Engineer: The target is SlyD, an FKBP-type peptidyl-prolyl cis-trans isomerase from Segatella: MNEKKNKFFAISYTLYDTTNGKQELVEKTTEDKNFNFITGMGIALEAFEKQVLDLNTGDKFEFTLSPTEAYGERDENYVLELEKEIFSRDGKFDDENVKVDAVLPLRSGDGKIFYGRVLNITDEKVKIDMNHPLAGKQLSFKGEVVETHEATVEEMAKWASMMSGEGGCSGCGGNCDGNCGDGGCNCGDGSCDCGK

The starting nanobody, numbered sequentially along its chain, is: QVQLQESGGGLVQAGGSLRLSCAASGTLSRLNTMGWYRQAPGKERELVAGIANNGIIDYADSVKGRFTISRDNAKNTVYLQMNSLKPEDTAVYYCAVHDYNYLSSSYILQYWGQGTQVTVSS

Folding the sequences together gives this model.
Amino acid sequence: MNEKKNKFFAISYTLYDTTNGKQELVEKTTEDKNFNFITGMGIALEAFEKQVLDLNTGDKFEFTLSPTEAYGERDENYVLELEKEIFSRDGKFDDENVKVDAVLPLRSGDGKIFYGRVLNITDEKVKIDMNHPLAGKQLSFKGEVVETHEATVEEMAKWASMMSGEGGCSGCGGNCDGNCGDGGCNCGDGSCDCGK
Amino acid sequence: QVQLQESGGGLVQAGGSLRLSCAASGTLSRLNTMGWYRQAPGKERELVAGIANNGIIDYADSVKGRFTISRDNAKNTVYLQMNSLKPEDTAVYYCAVHDYNYLSSSYILQYWGQGTQVTVSS
């Protein structure tokens, strides 16, 4: 029976693009910070989670993911050509901010926010790439599990709160209502002073 | 992971001004966007303004000309100067960060602050 427990990981890694047989550095964690995630919450790439799931604190890893295992192939349907007017204010194109390689927030007709990279700008159009930046690439990961443990309910709730933008004392002014069960909370004047 | 601390909300009369501030603790990748969203009671959360670390800015139409977003990359802090406030601007304002992360399934990790109330009285 497969236990589907959520595990916390802190990972130190170096990521290379190896598509063309050379190791081209994509990203590397620094000594002072790790990539932290909880499995099963959609935070990390699923194939990466599978590779590290059974590792323990201090274990090292090195593995390579094909494009299919990682971020898939590029799909030219995610390359859009949009009218320059979309990027204009009062009829004037925003040439200060809309430049090749810029990452732009784009709002769909239903109000959802997407991000795309500018590939090209012509007299009439802006070509925007909505593909994952690593689509089509073979990726080599080398690193170490700095820490892992079974995630607590409290840890999972904290991560969910940070990802949803709800709850907690820090943004409330008055949100420290009844959750300070030890009687140390003082939120009566609009300042938040829970348990300090 | 990235934690966001908002400040600067409160009660203000119509026509007044407020300045929101949000500091990100932790390290952001070399590609990131910081921004402000708001949610009025009974409404969906909506973008107010966003600013990428290279300076690219987007504003919602309802705030253009009244609100100004800026950021200090050295401090990983984003600011929203809100002028000519209207009762319709009353909402909880959330700081958000979209941090490009190549290990993420969607290549972007999105982090939210706890929110700060802005109330504009008539």
């Amino acid at each position: 029976m497969n236990e589907k427990k959520n595990k916390f990981f802190a990972i130190s890694y170096t990521l290379y693009d190896t598509t063309n047989g050379k190791q081209e550095l994509v990203e590397k964690t620094t000594e002072d910070k790790n990539f932290n995630f909880i499995t099963g919450m959609g935070i990390a790439l699923e194939a990466f989670e599978k590779q590290v799931l059974d590792l323990n604190t201090g274990d090292k890893f090195e593995f390579t993911l094909s494009p299919t295992e990682a971020y898939g192939e590029r799909d030219e349907n995610y390359v859009l050509e949009l009218e320059k007017e979309i990027f204009s204010r009062d009829g004037k194109f925003d040439d200060e901010n809309v430049k090749v390689d810029a990452v732009l927030p784009l709002r769909s007709g239903d109000g959802k926010i997407f991000y795309g990279r500018v590939l090209n700008i012509t007299d009439e159009k802006v070509k925007i790439d909505m593909n994952h930046p690593l689509a089509g690439k073979q990726l080599s990961f080398k690193g170490e599990v700095v820490e892992t443990h079974e995630a607590t309910v409290e840890e999972m709730a904290k991560w969910a709160s940070m990802m949803s933008g709800e709850g907690g004392c820090s943004g409330c002014g008055g949100n420290c209502d009844g959750n300070c069960g030890d009687g140390g909370c003082n939120c009566g004047d609009g300042s938040c002073d829970c348990g300090k | 992971q990235v934690q966001l601390q908002e400040s600067g909300g409160g009660l203000v009369q119509a026509g007044g001004s407020l300045r929101l501030s949000c500091a990100a603790s932790g390290t952001l990748s070399r590609l990131n966007t910081m921004g402000w969203y708001r949610q009025a009671p009974g409404k969906e959360r909506e973008l107010v303004a966003g600013i990428a670390n290279n300076g690219i800015i987007d504003y919602a139409d309802s705030v253009k000309g009244r609100f100004t977003i800026s950021r200090d990359n050295a401090k990983n802090t984003v600011y929203l100067q809100m002028n000519s406030l209207k009762p319709e601007d009353t909402a909880v304002y959330y700081c958000a960060v979209h941090d490009y992360n190549y290990l993420s399934s969607s290549y972007i990790l999105q982090y939210w602050g706890q929110g700060t109330q802005v109330t504009v009285s008539s």

Analyst: All structures and binding effects here are computational predictions, not experimental measurements.

Engineer: Evaluate p.Asn54Tyr in the binder's CDR2: better binder, worse binder, or equivalent?

Analyst: A worse binder, by prediction. Asn54 only grazes the target's Val103, and with tyrosine there the complex cannot be modelled reliably. The larger ring may be hard to accommodate, but so faint a contact does little to explain the loss.

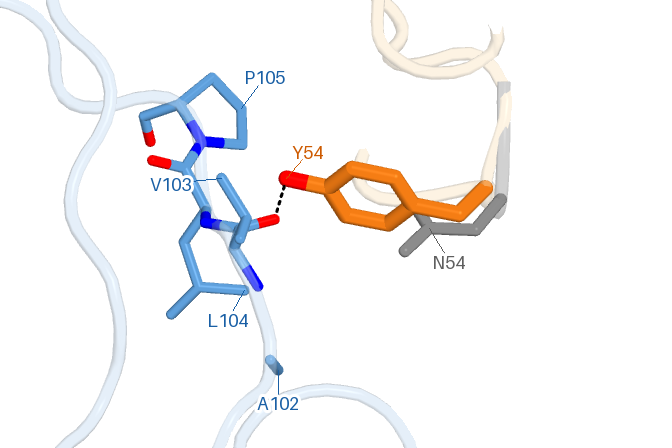
The p.Asn54Tyr site near target Val103, Leu104 and Pro105, with the old side chain gray, the new one orange and target residues blue. In every panel, a dashed line is a polar contact in that particular model; some don't hold up in repeat predictions, and the text doesn't count them.

Engineer: What's the verdict on p.Thr33Leu in CDR1?

Analyst: Unfavourable, with weaker predicted binding. Thr33 lightly brushes the target's Tyr115, and the mutant has no dependable placement. Leucine reaches farther than threonine, so it may be too long for this spot.

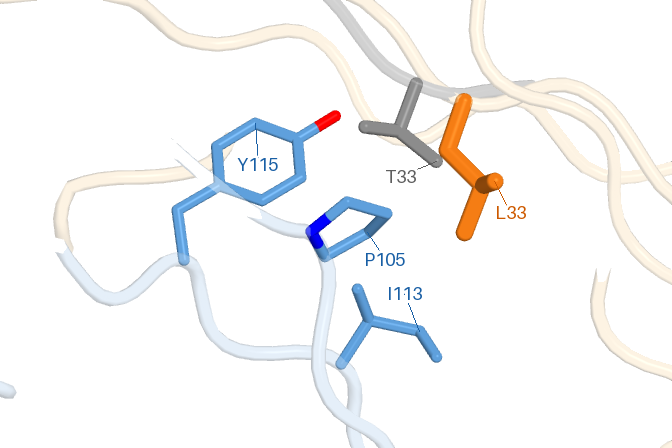
The p.Thr33Leu site beside target Pro105, Ile113 and Tyr115.

Engineer: Does p.Arg30Leu, also in CDR1, undermine what the starting design already does well?

Analyst: Yes, it is predicted to weaken binding. Arg30 donates a hydrogen bond to the backbone of the target's Val26, which a leucine side chain cannot do. That is a plausible cause, although the mutant's own contacts are uncertain.

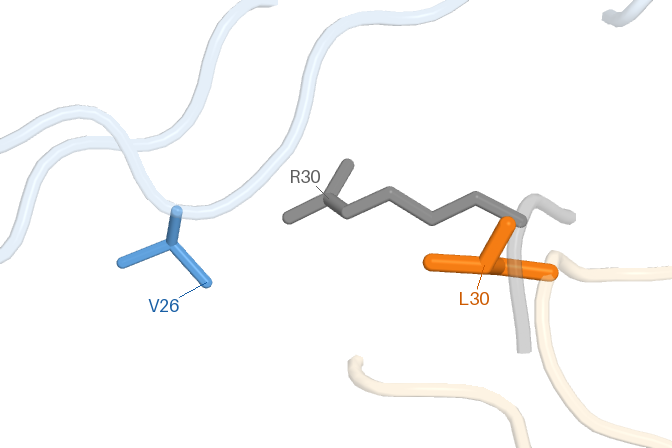
The p.Arg30Leu mutation with target Val26.

Engineer: Would you keep or drop the CDR3 mutant with p.Tyr107Trp and p.Gln110Arg?

Analyst: Drop it; computed binding suffers. Tyr107 hydrogen-bonds to the backbone of the target's Tyr115 and rests against its His132 and Pro133, while Gln110 just reaches target Met162 and Met163. No trustworthy complex emerges for the mutant. Tryptophan adds bulk and removes the hydroxyl, and arginine adds a charge near two nonpolar side chains, so either could be responsible.

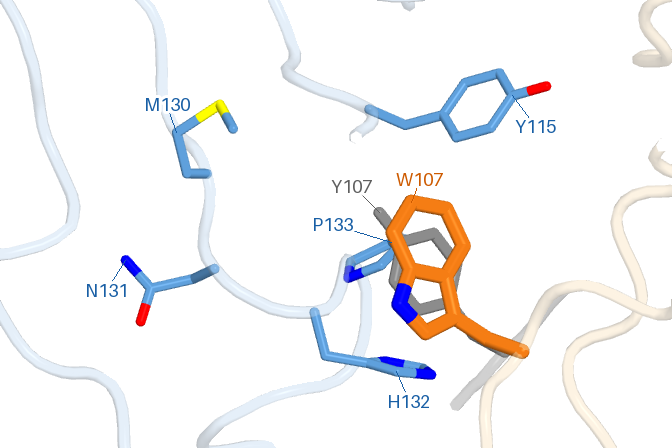
The p.Tyr107Trp site among target Tyr115, His132 and Pro133.

Engineer: Quick question: does p.Tyr107Asn alone make the nanobody bind better?

Analyst: Yes, predicted binding goes up, and this becomes the best design so far. Asn107 still lies against the target's His132 and Pro133 but gives up the hydrogen bond to its Tyr115 backbone. Elsewhere, binder Ala52 meets target Pro105, while the binder's Gln1, Asn101 and Trp112 lose interactions with target Met162, Phe35 and the Met163 backbone, respectively. The tyrosine's hydrogen bond appears dispensable, and a compact side chain may let the loop settle more comfortably.

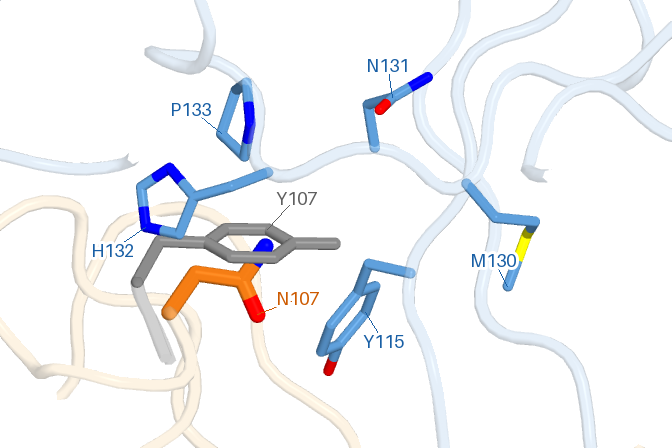
The p.Tyr107Asn site among target Tyr115, His132 and Pro133.

Engineer: With Asn107 carried forward, is p.Tyr100Ala in CDR3 better, worse or equivalent?

Analyst: Worse, according to the prediction. Tyr100 spans the target's Val103 and Tyr115, whereas alanine reaches only Tyr115. The binder also shifts: its Asn101 regains target Phe35, and its Tyr37 loses a hydrogen bond to the backbone of target Gly111. The ring probably helps seat the loop by covering a surface that a methyl group cannot.

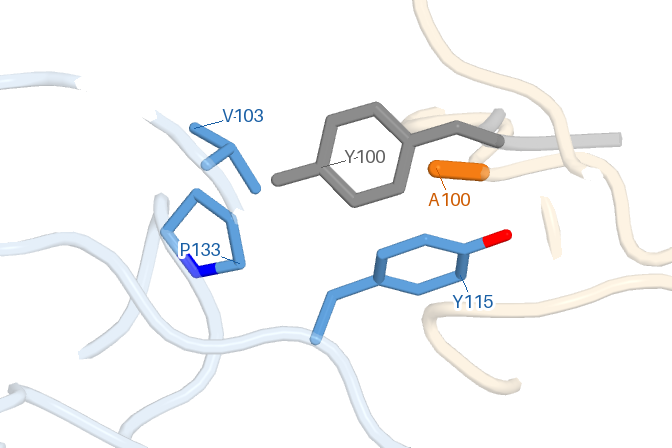
The p.Tyr100Ala mutation with target Val103, Tyr115 and Pro133.

Engineer: What's the verdict on p.Asp58Gly in CDR2?

Analyst: Strongly unfavourable, with much weaker binding expected. Asp58 forms a salt bridge with the target's Arg107, and the glycine mutant finds no convincing way to sit on the target. Glycine removes the negative charge and loosens the backbone, so the loss suggests that this charge pair is an important anchor.

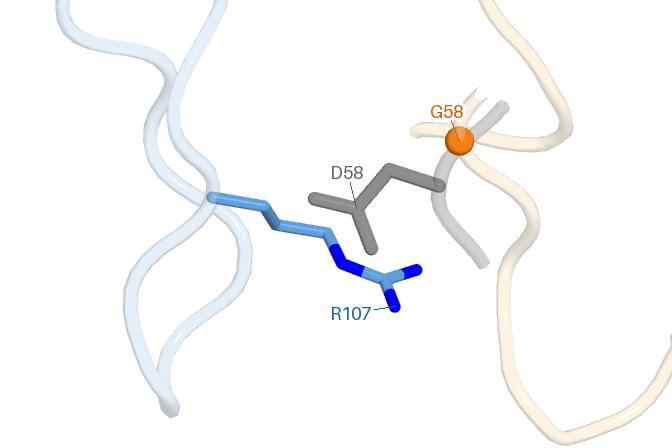
The p.Asp58Gly site opposite target Arg107.

Engineer: Do p.Leu31Val in CDR1 and p.Leu103Lys in CDR3 together undermine the best design so far?

Analyst: Yes, severely, in the prediction, and the bound arrangement becomes unclear. Leu31 normally lies against target Val103 and Tyr115. The binder's Leu103 nestles among target Tyr13, Phe35, Phe48 and Phe141, with its backbone hydrogen-bonded to target Leu45 and Tyr71. Burying a charged lysine in that aromatic pocket is likely costly, but the shorter valine may contribute too.

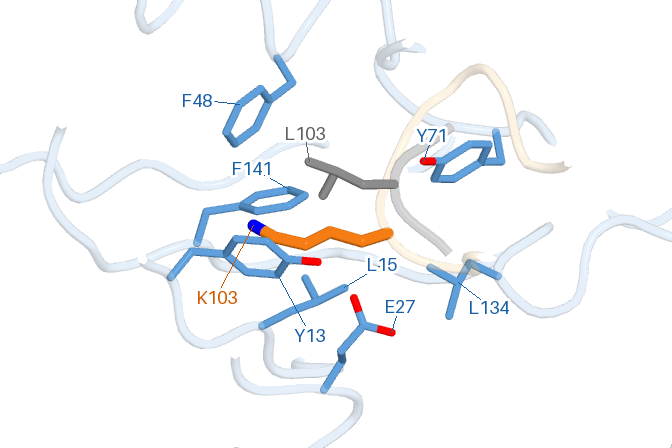
The p.Leu103Lys mutation, overlaid on the earlier design's pose, with target Tyr13, Phe48, Tyr71 and Phe141.

Engineer: Would you keep or drop p.Tyr100Ile?

Analyst: Drop it; modelled binding suffers greatly. The tyrosine's contacts with target Val103 and Tyr115 give way to a complex too uncertain to read. Hydrophobicity alone seems insufficient here, perhaps because a branched side chain cannot reproduce the flat face of a ring.

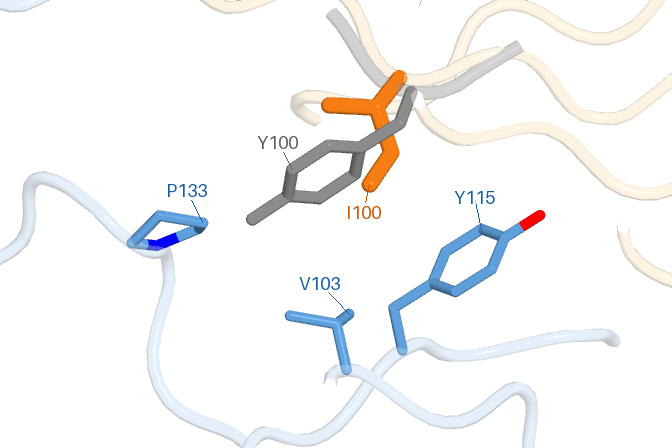
The p.Tyr100Ile site near target Val103, Tyr115 and Pro133.

Engineer: Does combining p.Leu31Phe in CDR1 with p.Ser105Phe in CDR3 improve binding?

Analyst: No, it is predicted to bind far worse, with no reliable bound structure. Ser105 hydrogen-bonds to the backbone of target Gly42 and pairs backbone to backbone with target Ile43. Phenylalanine lacks the hydroxyl and could crowd this close approach. A ring replacing Leu31 might also fit poorly against target Val103 and Tyr115, so the blame cannot be divided.

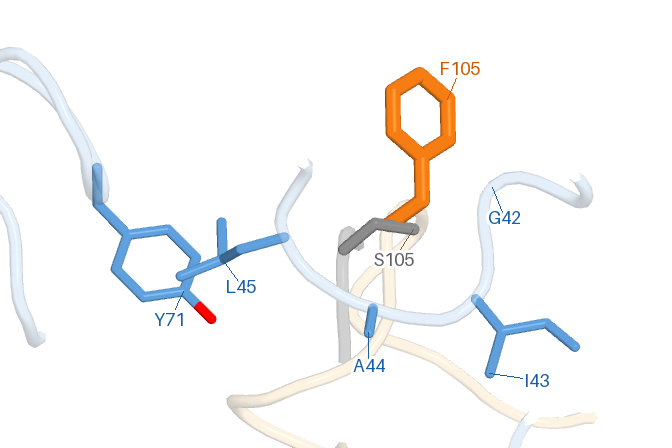
The p.Ser105Phe site beside target Gly42, Ile43 and Tyr71.

Engineer: Evaluate p.Tyr102Gly with p.Leu103Ala in CDR3: better, worse or equivalent?

Analyst: A far worse binder, as computed. Tyr102 contacts target Val26, Glu27, Pro133 and Leu134, and its backbone bonds to target Tyr71, while the neighbouring Leu103 fills the aromatic pocket. The mutant cannot be placed with confidence. Trimming both side chains probably removes too much buried surface, though their separate shares are unknown.

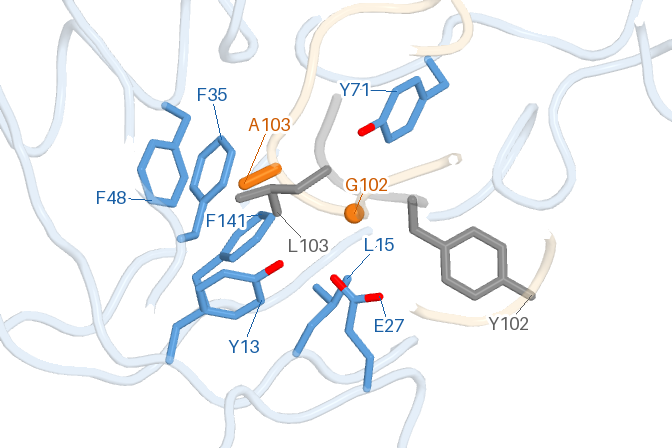
The p.Tyr102Gly and p.Leu103Ala mutations with target Tyr13, Glu27, Phe35, Tyr71 and Phe141.

Engineer: What's the verdict on p.Tyr100Ile paired with p.Leu109Ile, also in CDR3?

Analyst: Very unfavourable, with far weaker predicted binding and no clear docking arrangement. Leu109 only skims target Phe35, Ile43 and Met163, whereas Tyr100 sits against target Val103 and Tyr115. Since p.Tyr100Ile does great harm alone, it could account for this result, and the second mutation does not rescue it.

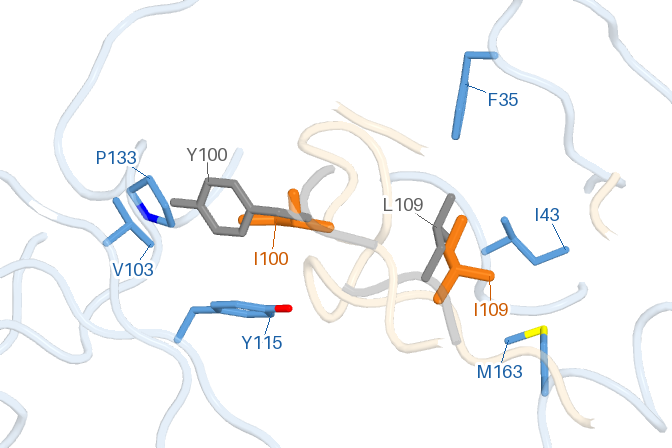
The p.Tyr100Ile and p.Leu109Ile mutations with target Phe35, Ile43, Val103, Tyr115 and Met163.

Engineer: Do p.Thr33Ile and p.Tyr102Pro undermine the best design so far?

Analyst: Yes, expected binding falls sharply, and the new contacts are unresolved. In the best design so far, Thr33 hydrogen-bonds to target Tyr115 through both backbone and side chain, and isoleucine lacks the hydroxyl. Proline removes the ring that lies against target Pro133 and Leu134, and constrains a backbone that bonds to target Tyr71. A distorted CDR3 is plausible, but neither mutation is tested alone.

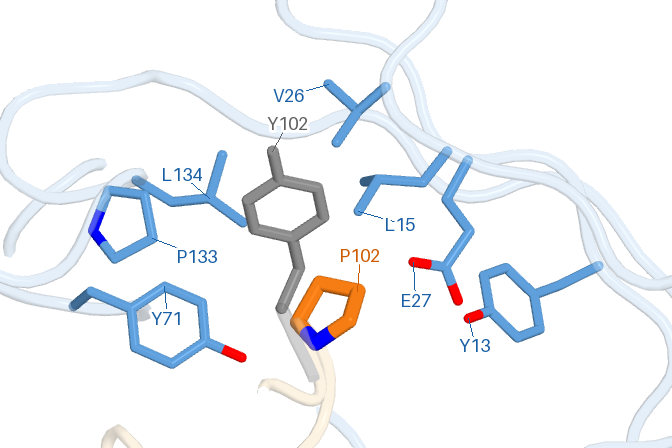
The p.Tyr102Pro site among target Glu27, Tyr71, Pro133 and Leu134.

Engineer: Would you keep or drop the mutant with p.Thr33Val and p.Tyr102Leu?

Analyst: Keep it; predicted binding improves, and both mutations join Asn107. Val33 trades threonine's hydrogen bonds to target Tyr115 for nonpolar contact with target Pro105. Leu102 lets go of target Val26 but retains Glu27, Pro133 and Leu134, and its backbone bond moves from target Tyr71 to His132. The backbone of binder Ser104 also bonds to that histidine. Meanwhile, binder Ala52 and Ile56 leave target Pro105, and binder Leu103 leaves target Phe48. Compact nonpolar side chains may suit both sites, but the credit belongs to the pair.

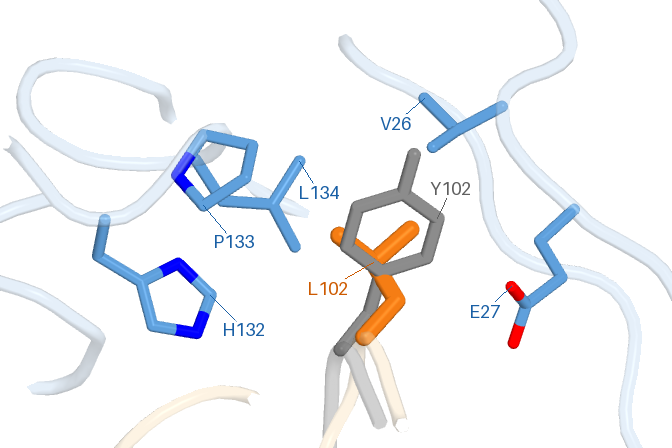
The p.Tyr102Leu site among target Glu27, His132, Pro133 and Leu134.

Engineer: Does p.Ser104Asn in CDR3 make that design bind better?

Analyst: No, modelled binding is far worse. Ser104's backbone hydrogen bond to target His132 disappears, and asparagine makes only glancing contact with target Gly42, Ile43 and Tyr71. Binder Leu102 gains a backbone bond to that tyrosine, but binder Asn107 and Arg45 lose target Pro133 and Gly165, respectively. This stretch of the loop probably needs a small residue to keep its backbone in position.

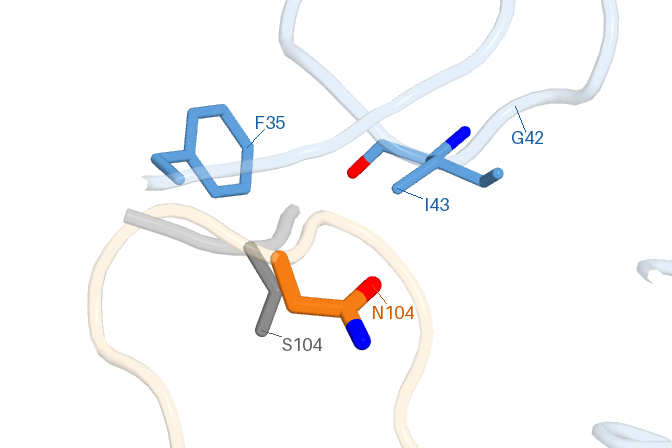
The p.Ser104Asn mutation with target Phe35, Gly42 and Ile43.

Engineer: Evaluate p.Tyr100Arg: better, worse or equivalent?

Analyst: Far worse, by prediction. Arginine touches target Val103 and Tyr115 just as tyrosine does, and binder Leu102 and Leu103 even gain interactions with target Tyr71 and Phe48, respectively. The contacts therefore don't explain the loss. Taken with alanine and isoleucine, it suggests that this patch prefers an uncharged aromatic ring.

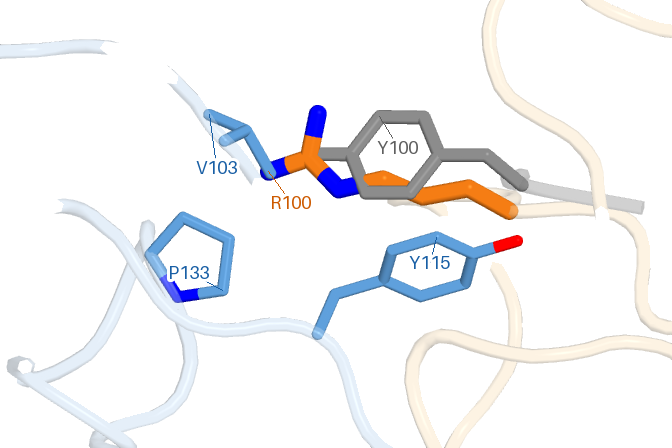
The p.Tyr100Arg site near target Val103, Tyr115 and Pro133.

Engineer: What's the verdict on p.His98Asp in CDR3?

Analyst: Favourable: computed binding improves, so it is carried forward. Like histidine, Asp98 rests on target Ile113 and bonds through its backbone to target Tyr115. The differences lie nearby: binder Val33 and Ile108 now also reach Ile113, and binder Tyr37 switches its hydrogen bond from the backbone of target Gly111 to target Arg107. The benefit may be indirect, with a smaller side chain letting its neighbours close in.

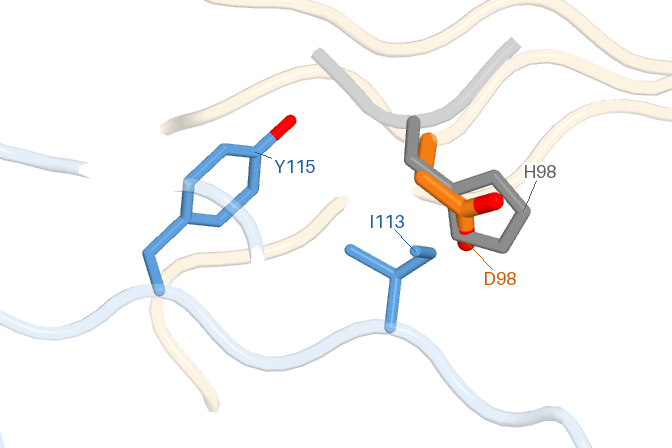
The p.His98Asp site beside target Ile113 and Tyr115.

Engineer: Do p.Ile108Thr and p.Tyr111Phe, both in CDR3, undermine the best design so far?

Analyst: No, the mutant keeps pace in predicted binding, though without a gain it is not adopted. Thr108 keeps isoleucine's contact with target Tyr115 but loses Ile113, and Phe111 lies against target Met163 as tyrosine does. Binder Leu109 gains target Ile43, while binder Asn107 loses target His132. Either both substitutions are tolerated or their effects cancel.

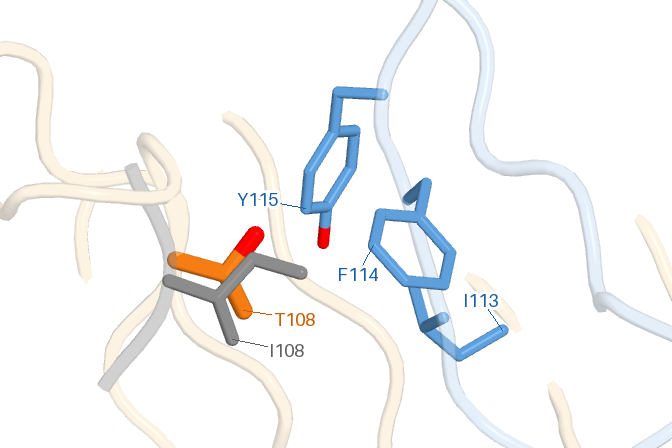
The p.Ile108Thr mutation with target Ile113, Phe114 and Tyr115.

Engineer: Which design is best overall?

Analyst: The one carrying p.Thr33Val, p.His98Asp, p.Tyr102Leu and p.Tyr107Asn. It is predicted to bind far better than the start, with a confidently modelled interface: QVQLQESGGGLVQAGGSLRLSCAASGTLSRLNVMGWYRQAPGKERELVAGIANNGIIDYADSVKGRFTISRDNAKNTVYLQMNSLKPEDTAVYYCAVDDYNLLSSSNILQYWGQGTQVTVSS

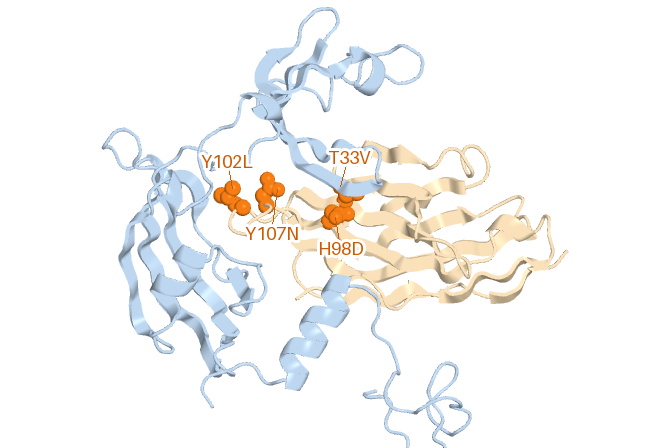
The whole final complex, with the target pale blue, the binder pale orange and side chains that differ from the start as orange spheres.

Engineer: What does this target want from a binder?

Analyst: The predictions favour a CDR3 that puts hydrophobic Leu103 among target Tyr13, Phe35 and Phe141, with Leu102 against target Pro133 and Leu134. Small serines at binder positions 104 and 105 appear to allow close hydrogen bonding to target His132, Gly42 and Ile43, and asparagine is preferred to tyrosine at 107.

Along the target strands bearing Pro105, Arg107, Ile113 and Tyr115, they favour a binder with aromatic Tyr100, compact Asp98 and acidic Asp58 for the salt bridge. Nonpolar Val33 fits there too, although its benefit is seen only together with Leu102.

They argue against replacing the binder's Tyr100 with alanine, isoleucine or arginine, removing the charge at 58, enlarging 104, or putting leucine at 30 or 33 or tyrosine at 54. From paired mutations, and so less certainly, they also disfavour a charged or shortened residue at 103, glycine or proline at 102, and a bulky ring at 105.